The target here is a DUF5678 domain-containing protein from Cyanophyceae, and the binder is a 93-residue minibinder whose two helices do the gripping. No structure or outcome below was measured; the poses and the changes in binding alike were computed.

Target sequence: MSMSEISVEELAGILEKDNQWLADHYDDLIQKYPGKTVAIENGEVVAVGNDYGDVYRPFLKEKRLVMPLVVEVPHPDDRHDGVLLSFR

Starting binder: HEEEEEEEEKRELIRRLLELYIRMMAKLIRGMIEALEEALEEALERLEEAGEEEREEIIEDFMRRVRRIFDFYGYLMRNTYNVLFVAIQNVLQ

The two are predicted to dock like this:
């Protein structure tokens, strides 16, 4: 069994990458997973469920060093211009 | 000696994690404000050229866009909290 340690700088990088990924892909998620909750890790959807708790809780039980990004995806039926911004 | 150094290292890590939290939240709030300002500007431009029949739809579109902006940044803020809370718990055990 191996263990890893995450520095503050690595956490910052992961957060910035997740934020940017969501900004770039939020509209795609709305098209692909409307009304679902998804977990994203390293730019990939790694879990899909019906609500935040069902998706988040299993990862919390794993006692991970870094939690995945979990998003409740809205339905696309609202007319909505692209609103997402880059954090660059 | 050893316990004192360990406690100081934990305090320093927690301080850095809290500072990271605030820095990330500040970036998100700035982004949200910019998105809201863009949404307002676009709605006002549409309203300037709109007839009476179009105004209600323009306002409804604007309110939906505002809701989407809050939702999007809300999930990013929640994610930031979740990641840093777990990191702090790992320091404290």
């Amino acid at each position: 069994m191996s263990m890893s340690e995450i520095s503050v700088e690595e956490l910052a990088g992961i957060l910035e990458k997740d934020n940017q990924w969501l900004a770039d892909h939020y509209d795609d998620l709305i098209q692909k997973y409307p009304g679902k909750t998804v977990a994203i890790e390293n730019g990939e959807v790694v879990a899909v469920g019906n609500d935040y708790g069902d998706v988040y809780r299993p990862f919390l039980k794993e006692k991970r060093l870094v939690m995945p990004l979990v998003v409740e995806v809205p339905h696309p039926d609202d007319r909505h211009d692209g609103v997402l911004l880059s954090f660059r | 000696h050893e316990e004192e150094e360990e406690e100081e290292e934990k305090r320093e890590l927690i301080r850095r994690l809290l500072e990271l939290y605030i820095r990330m939240m500040a970036k998100l709030i700035r982004g949200m404000i910019e998105a809201l300002e863009e949404a307002l500007e676009e709605a006002l431009e549409r309203l300037e050229e709109a007839g009476e029949e179009e105004r209600e739809e323009i306002i409804e579109d604007f309110m939906r866009r505002v809701r989407r902006i809050f939702d999007f940044y809300g999930y990013l803020m929640r994610n930031t909290y979740n990641v840093l809370f777990v990191a702090i718990q790992n320091v404290l055990q």

In the starting pose, the binder's helix 1 lies along the target's first helices. R16, L17 and L20 meet the target's V8, with L20 also reaching A12 and R16 forming a salt bridge with E9. Further along, M24 covers L15 and E16, and K27 pairs with E16. Helix 2 brings F72 against L22, A23 and Y26, and L76 against N19 and L22. Y75 sits on V71 and E72, N79 on L69, N82 by Y52 and Y56, and V86 on M67. Each mutant below was built on the running best, and replaced it only if it came out ahead in the prediction.

The first mutant was L20F + L76E. Both leucines sat in greasy contacts, L20 on the target's V8 and A12, L76 on N19 and L22. It came out far behind, and the model could not settle on a way for it to dock, so there are no new contacts to read. A likely problem is the charge that L76E brings to the oily side of L22. The starting design stayed the running best.

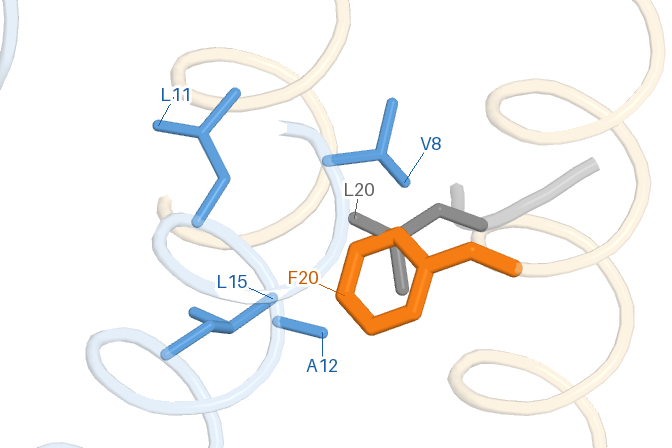
Close-up of the L20F mutation, with the old side chain in gray, the new one in orange and the target's V8, L11, A12 and L15 in blue. These views use one predicted model apiece and draw its polar contacts as dashes; the description keeps to bonds found in a majority of the models.

Next came R16L + F72M. R16 touched V8 and held the salt bridge with E9, while F72 covered L22, A23 and Y26. This mutant also fell far behind and was dropped. L16 still touched V8 and M72 kept all three of its neighbors, and the binder's L13, N90 and V91 even picked up contacts. What visibly went missing was the salt bridge to E9, which may be part of the cost.

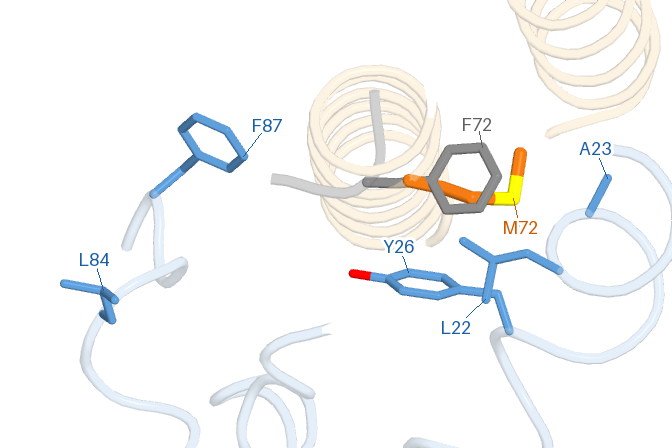
Close-up of the F72M mutation beside the target's L22, A23, Y26, L84 and F87.

R16K + R65Y + R68M changed three arginines: R16 at its V8 and E9 site, R65 with no steady contact, and R68 only grazing the target's I30 and P76. The prediction put it behind, though not by the widest margin, and the running best stood. Y65 now rested on F87 and M68 on V83, but K16 kept only V8. Lysine carries the same charge as arginine, yet the bridge to E9 was gone, a loss the new contacts may not have repaid.

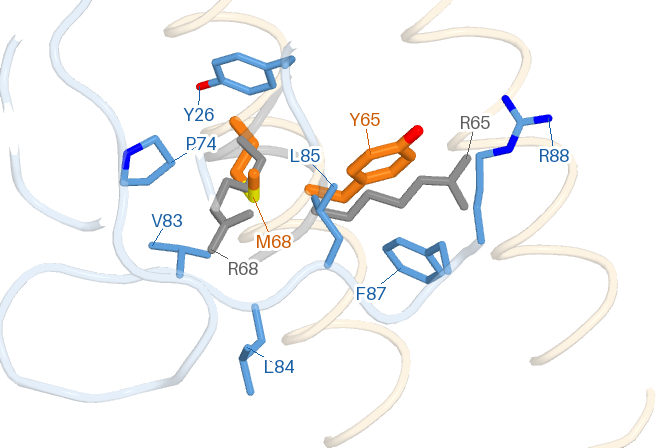
Close-up of the R68M and R65Y mutations near the target's Y26, P74, V83, L84, L85, F87 and R88.

L20V + V86L trimmed one side chain and enlarged another. L20 was on V8 and A12, V86 on M67. The pair came out behind and was not kept. V20 held A12 but lost V8, while L86 kept M67 and added L60. The smaller valine probably left helix 1 less well packed, though the pair was never split.

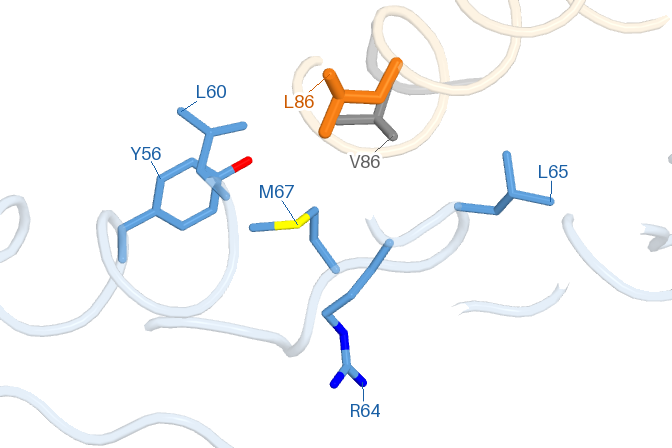
Close-up of the V86L mutation among the target's Y56, L60, R64, L65 and M67.

In R65L + Y73I, neither original residue had a steady contact with the target. Even so, the mutant landed far behind, with no dependable docked pose. The contacts cannot say why, and the running best was unchanged.

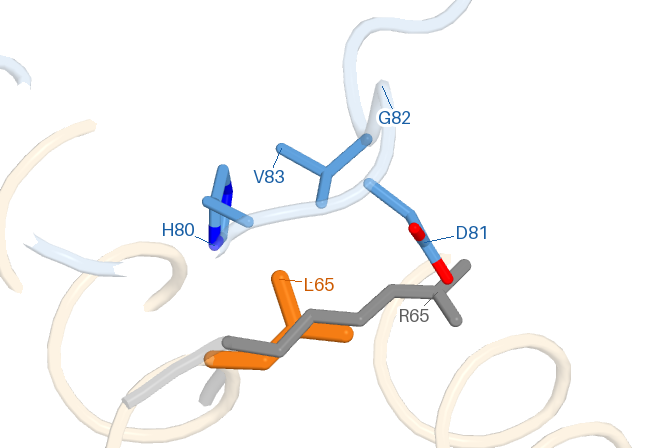
Close-up of the R65L mutation, laid onto the earlier design's pose, near the target's H80, D81, G82 and V83.

L20Y + R65S + R68W returned to L20 on V8 and A12, along with unattached R65 and the lightly touching R68. It too came out far behind, again without a pose to trust, and was set aside. One plausible factor is Y20, whose bulk and polar hydroxyl replace a plain leucine in a greasy spot.

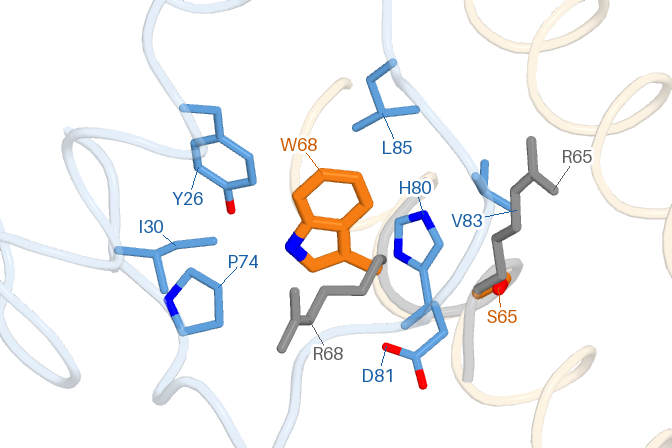
Close-up of the R68W and R65S mutations near the target's Y26, I30, P74, H80, D81, V83 and L85.

L20I + F72V kept both positions oily. L20 had been packed on V8 and A12, F72 on L22, A23 and Y26. The result was far behind, its docking unresolved, and the running best held. Valine is much smaller than phenylalanine and has no ring, so it would probably fill less of the space by Y26.

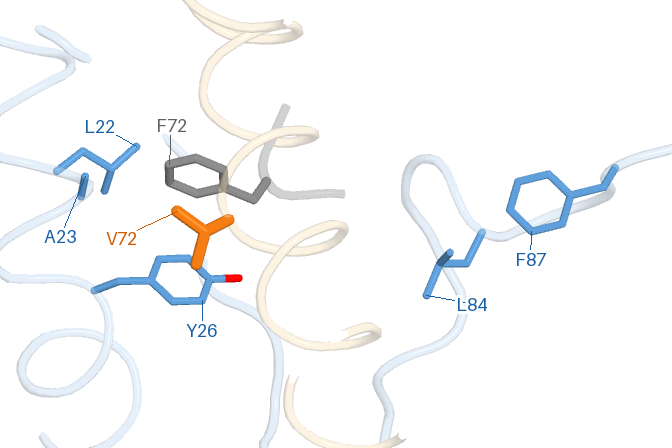
Close-up of the F72V mutation beside the target's L22, A23, Y26, L84 and F87.

L17K + F72Y + Y75R touched three contact residues: L17 on V8, F72 on its usual trio, and Y75 on V71 and E72 with a hydrogen bond to E72. It came out far behind and went no further. On paper helix 2 looked fine, since Y72 kept its neighbors and gained a hydrogen bond to the backbone of A23, and R75 bonded to the backbone of E72. K17, however, made only loose contact with I6, V8 and L11, and a charge among those oily residues is a reasonable suspect.

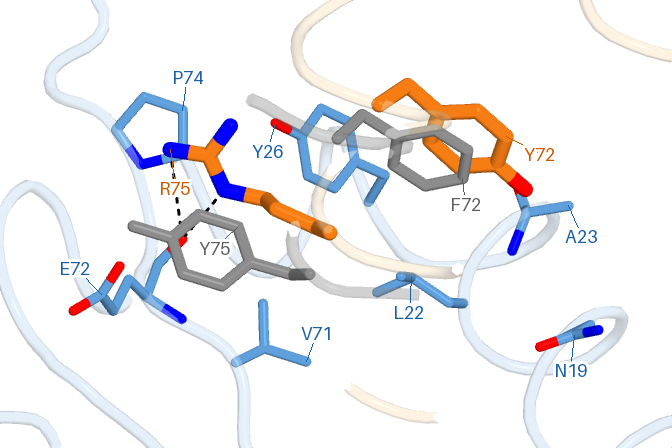
Close-up of the F72Y and Y75R mutations near the target's N19, L22, A23, Y26, V71, E72 and P74.

R16M + I69M + L76Y altered R16 at V8 and E9, I69 with no steady contact, and L76 on N19 and L22. Far behind once more, it had no settled pose and left the running best alone. M16 cannot form a salt bridge with E9, which may have contributed.

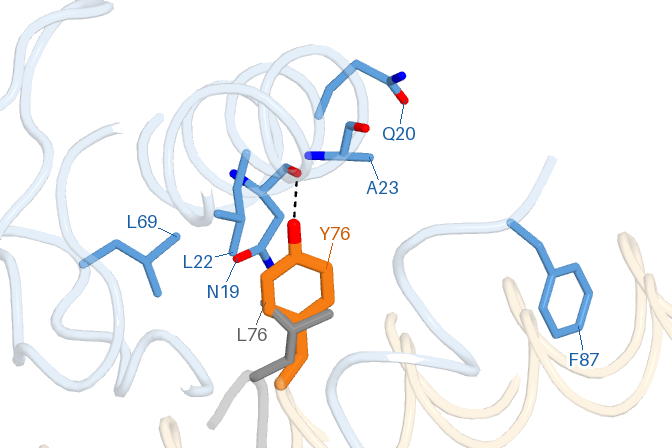
Close-up of the L76Y mutation near the target's N19, Q20, L22, A23, L69 and F87.

E34K + F72M paired a residue with no steady target contact with the familiar F72. The prediction placed it far behind, so it was discarded. K34 still touched nothing steadily, and M72 again reached L22, A23 and Y26. The contact list therefore doesn't explain the drop. Losing the aromatic ring at 72 is one possibility, but E34K also reversed a charge.

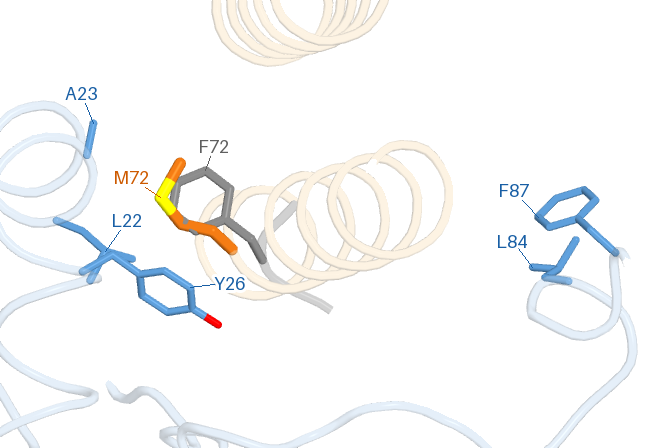
Close-up of the F72M mutation, made here alongside E34K, beside the target's L22, A23, Y26, L84 and F87.

R16H + R65N + V86Y changed R16 at V8 and E9, unattached R65, and V86 on M67. It was far behind, with no reliable pose, and the running best remained. Tyrosine is far larger than valine and may simply be too big beside M67.

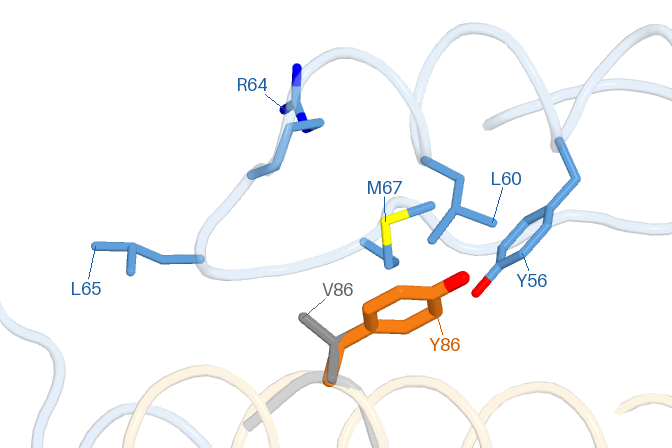
Close-up of the V86Y mutation, laid onto the earlier design's pose, near the target's Y56, L60, R64, L65 and M67.

L17Q + R64S + N79Y replaced L17 on V8, R64 brushing H80, and N79 on L69. This mutant finished far behind, its docking uncertain, and was not carried forward. Polar glutamine is a poor match for V8, which may have hurt, but the three changes cannot be separated.

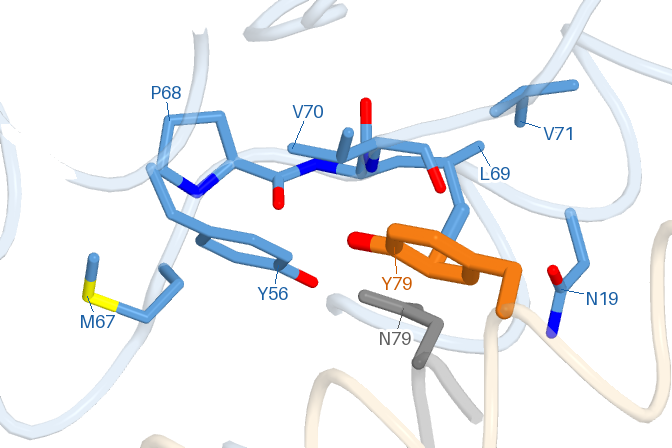
Close-up of the N79Y mutation near the target's N19, Y56, M67, P68, L69, V70 and V71.

R67D + F72Q + N82D joined an unattached arginine to F72 and to N82, which hydrogen-bonded to Y52 and packed on Y56. It came out far behind, and the running best stood. The whole pose shifted. D67 gained a salt bridge with the target's R88, and R78 a hydrogen bond to Y52, but D82 lost its own bond to Y52, and Q72 let go of A23. Swapping an oily ring for a polar chain at 72 probably cost more than the new bridge returned.

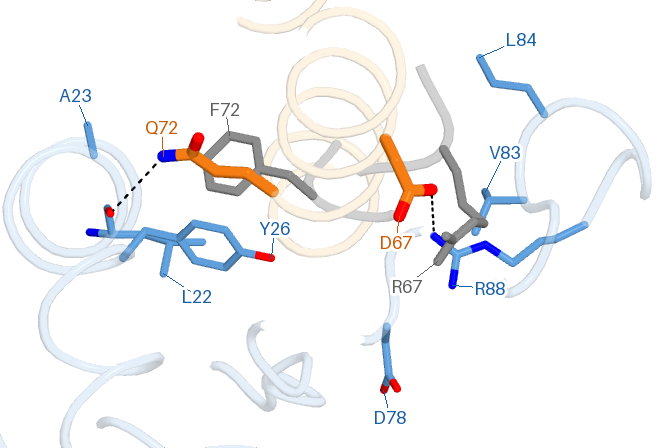
Close-up of the F72Q and R67D mutations near the target's L22, A23, Y26, D78, V83, L84 and R88.

M24F + E52G + V86L combined M24 on L15 and E16, E52 with no steady contact, and V86 on M67. It came out ahead and became the running best, so all three mutations carried forward. F24 added A12 to its contacts, and L86 reached L65 and V66 as well as M67. N79 now hydrogen-bonded to D18 and N82 to Y56, and V83 met V66. Larger oily side chains at 24 and 86 probably cover more of the target's greasy surface, though E52G can't be ruled out as a contributor.

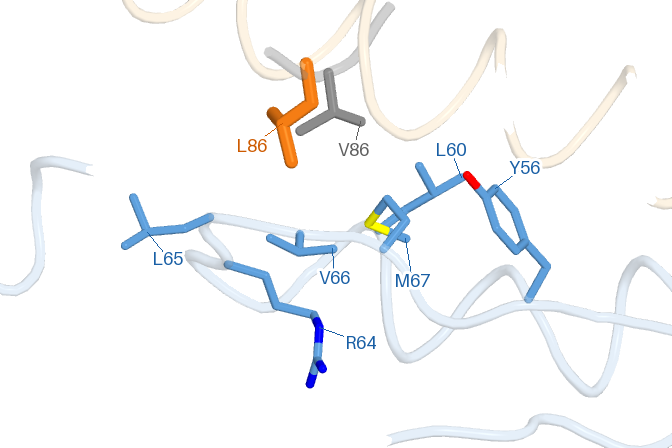
Close-up of the V86L mutation, made here alongside M24F and E52G, near the target's Y56, L60, R64, L65, V66 and M67.

R68I + N79H built on that. In the new running best, R68 packed on P74 and hydrogen-bonded to the backbone of H75, while N79 bonded to D18 and sat on L69. The mutant came out ahead again, and both mutations were kept. I68 gave up R68's contacts for a light touch on Y26 and H80. H79 held its bond to D18 and added P68 to L69, and L76 also reached L69, although L84 lost L11. Histidine's ring offers more surface than asparagine while staying polar, which may suit this mixed spot.

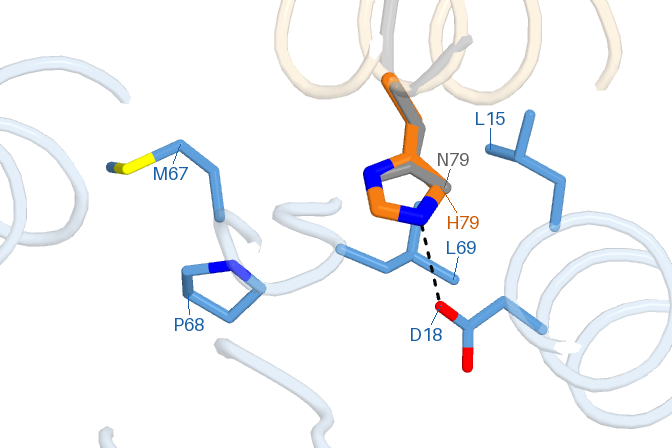
Close-up of the N79H mutation near the target's L15, D18, M67, P68 and L69.

Y73H + Y75F took on two tyrosines. Y73 lightly touched L85, S86 and F87, while Y75 packed on Y52, V71 and E72 and hydrogen-bonded to E72. The mutant came out level, so the running best stayed. H73 had no steady contact. F75 lost the hydrogen bond and Y52 but gained Y26, so the aromatic ring may matter more here than the hydroxyl.

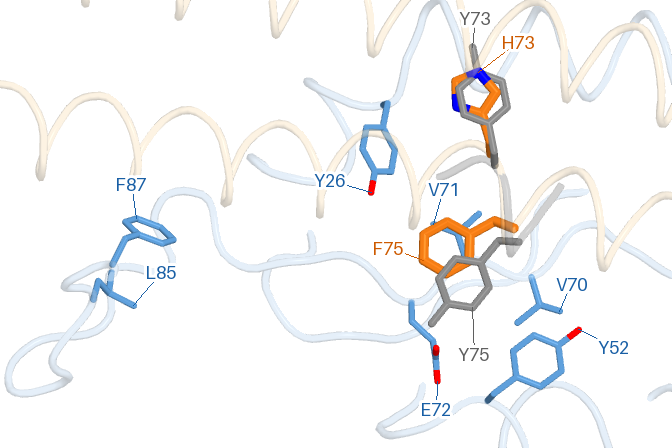
Close-up of the Y75F and Y73H mutations near the target's Y26, Y52, V70, V71, E72, L85 and F87.

R65K + Y73F began with R65 grazing D81 and Y73 by L85, S86 and F87. This one was level too, and was not adopted. K65 packed on V83 and F73 on F87, and E34, E38 and I69 found new partners, but K27 lost its salt bridge with E16. Those gains and that loss may roughly cancel.

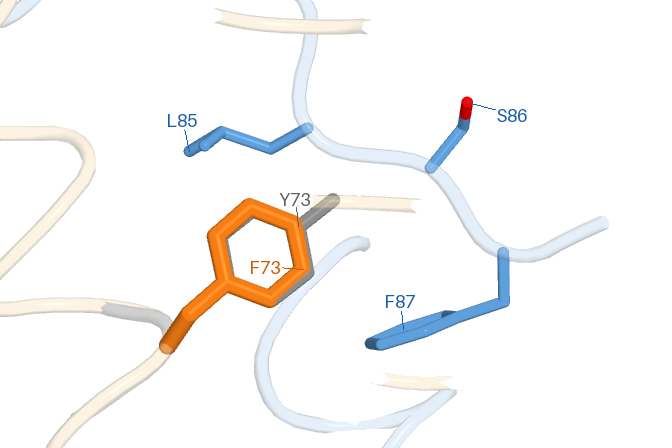
Close-up of the Y73F mutation near the target's L85, S86 and F87.

The overall best is therefore the starting design plus M24F, E52G, R68I, N79H and V86L, predicted to be far ahead of where it began.

Final binder: HEEEEEEEEKRELIRRLLELYIRFMAKLIRGMIEALEEALEEALERLEEAGGEEREEIIEDFMRRVRIIFDFYGYLMRHTYNVLFLAIQNVLQ

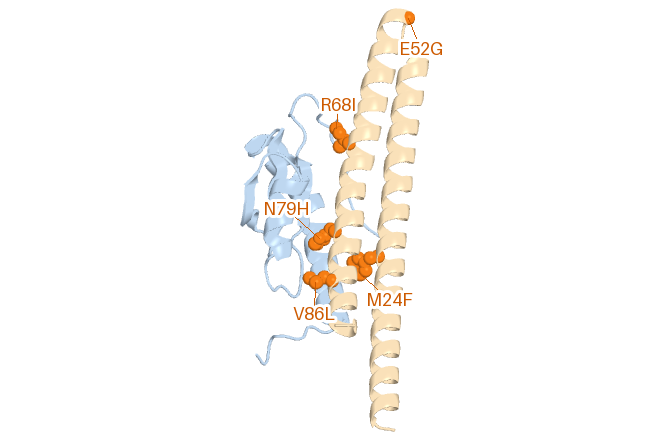
The whole final complex, with the target in pale blue, the binder in pale orange and the side chains that differ from the start as orange spheres.

What does this target want from a binder? On helix 1, the predictions favor oily side chains at 17, 20 and 24, facing the target's V8, L11, A12 and L15. Leucine was never bettered at 20, where valine, isoleucine, phenylalanine and tyrosine all sat in losing mutants, and charged or polar replacements at 17 fared no better. Keeping R16 near E9 and K27 near E16 also looks sensible: four replacements for R16 came out behind, though always with other mutations.

On helix 2, F72 is the position to protect. Methionine, valine, tyrosine and glutamine all appeared in mutants that fell far behind, even when the contacts looked intact. L76 seems to want to stay leucine, an aromatic ring suits 75, and leucine at 86 looks good against L65, V66 and M67, provided helix 1 keeps its packing. Position 79 favors a modest polar side chain that can reach D18, with histidine in the best design and tyrosine in a losing one. N82, bonding to Y52 and Y56, is best left alone.

The predictions advise against charge in the oily patches, and against trusting a single new contact to pay for a lost one. Most of these mutations were tested in company, so each lesson is a lean, not a proof.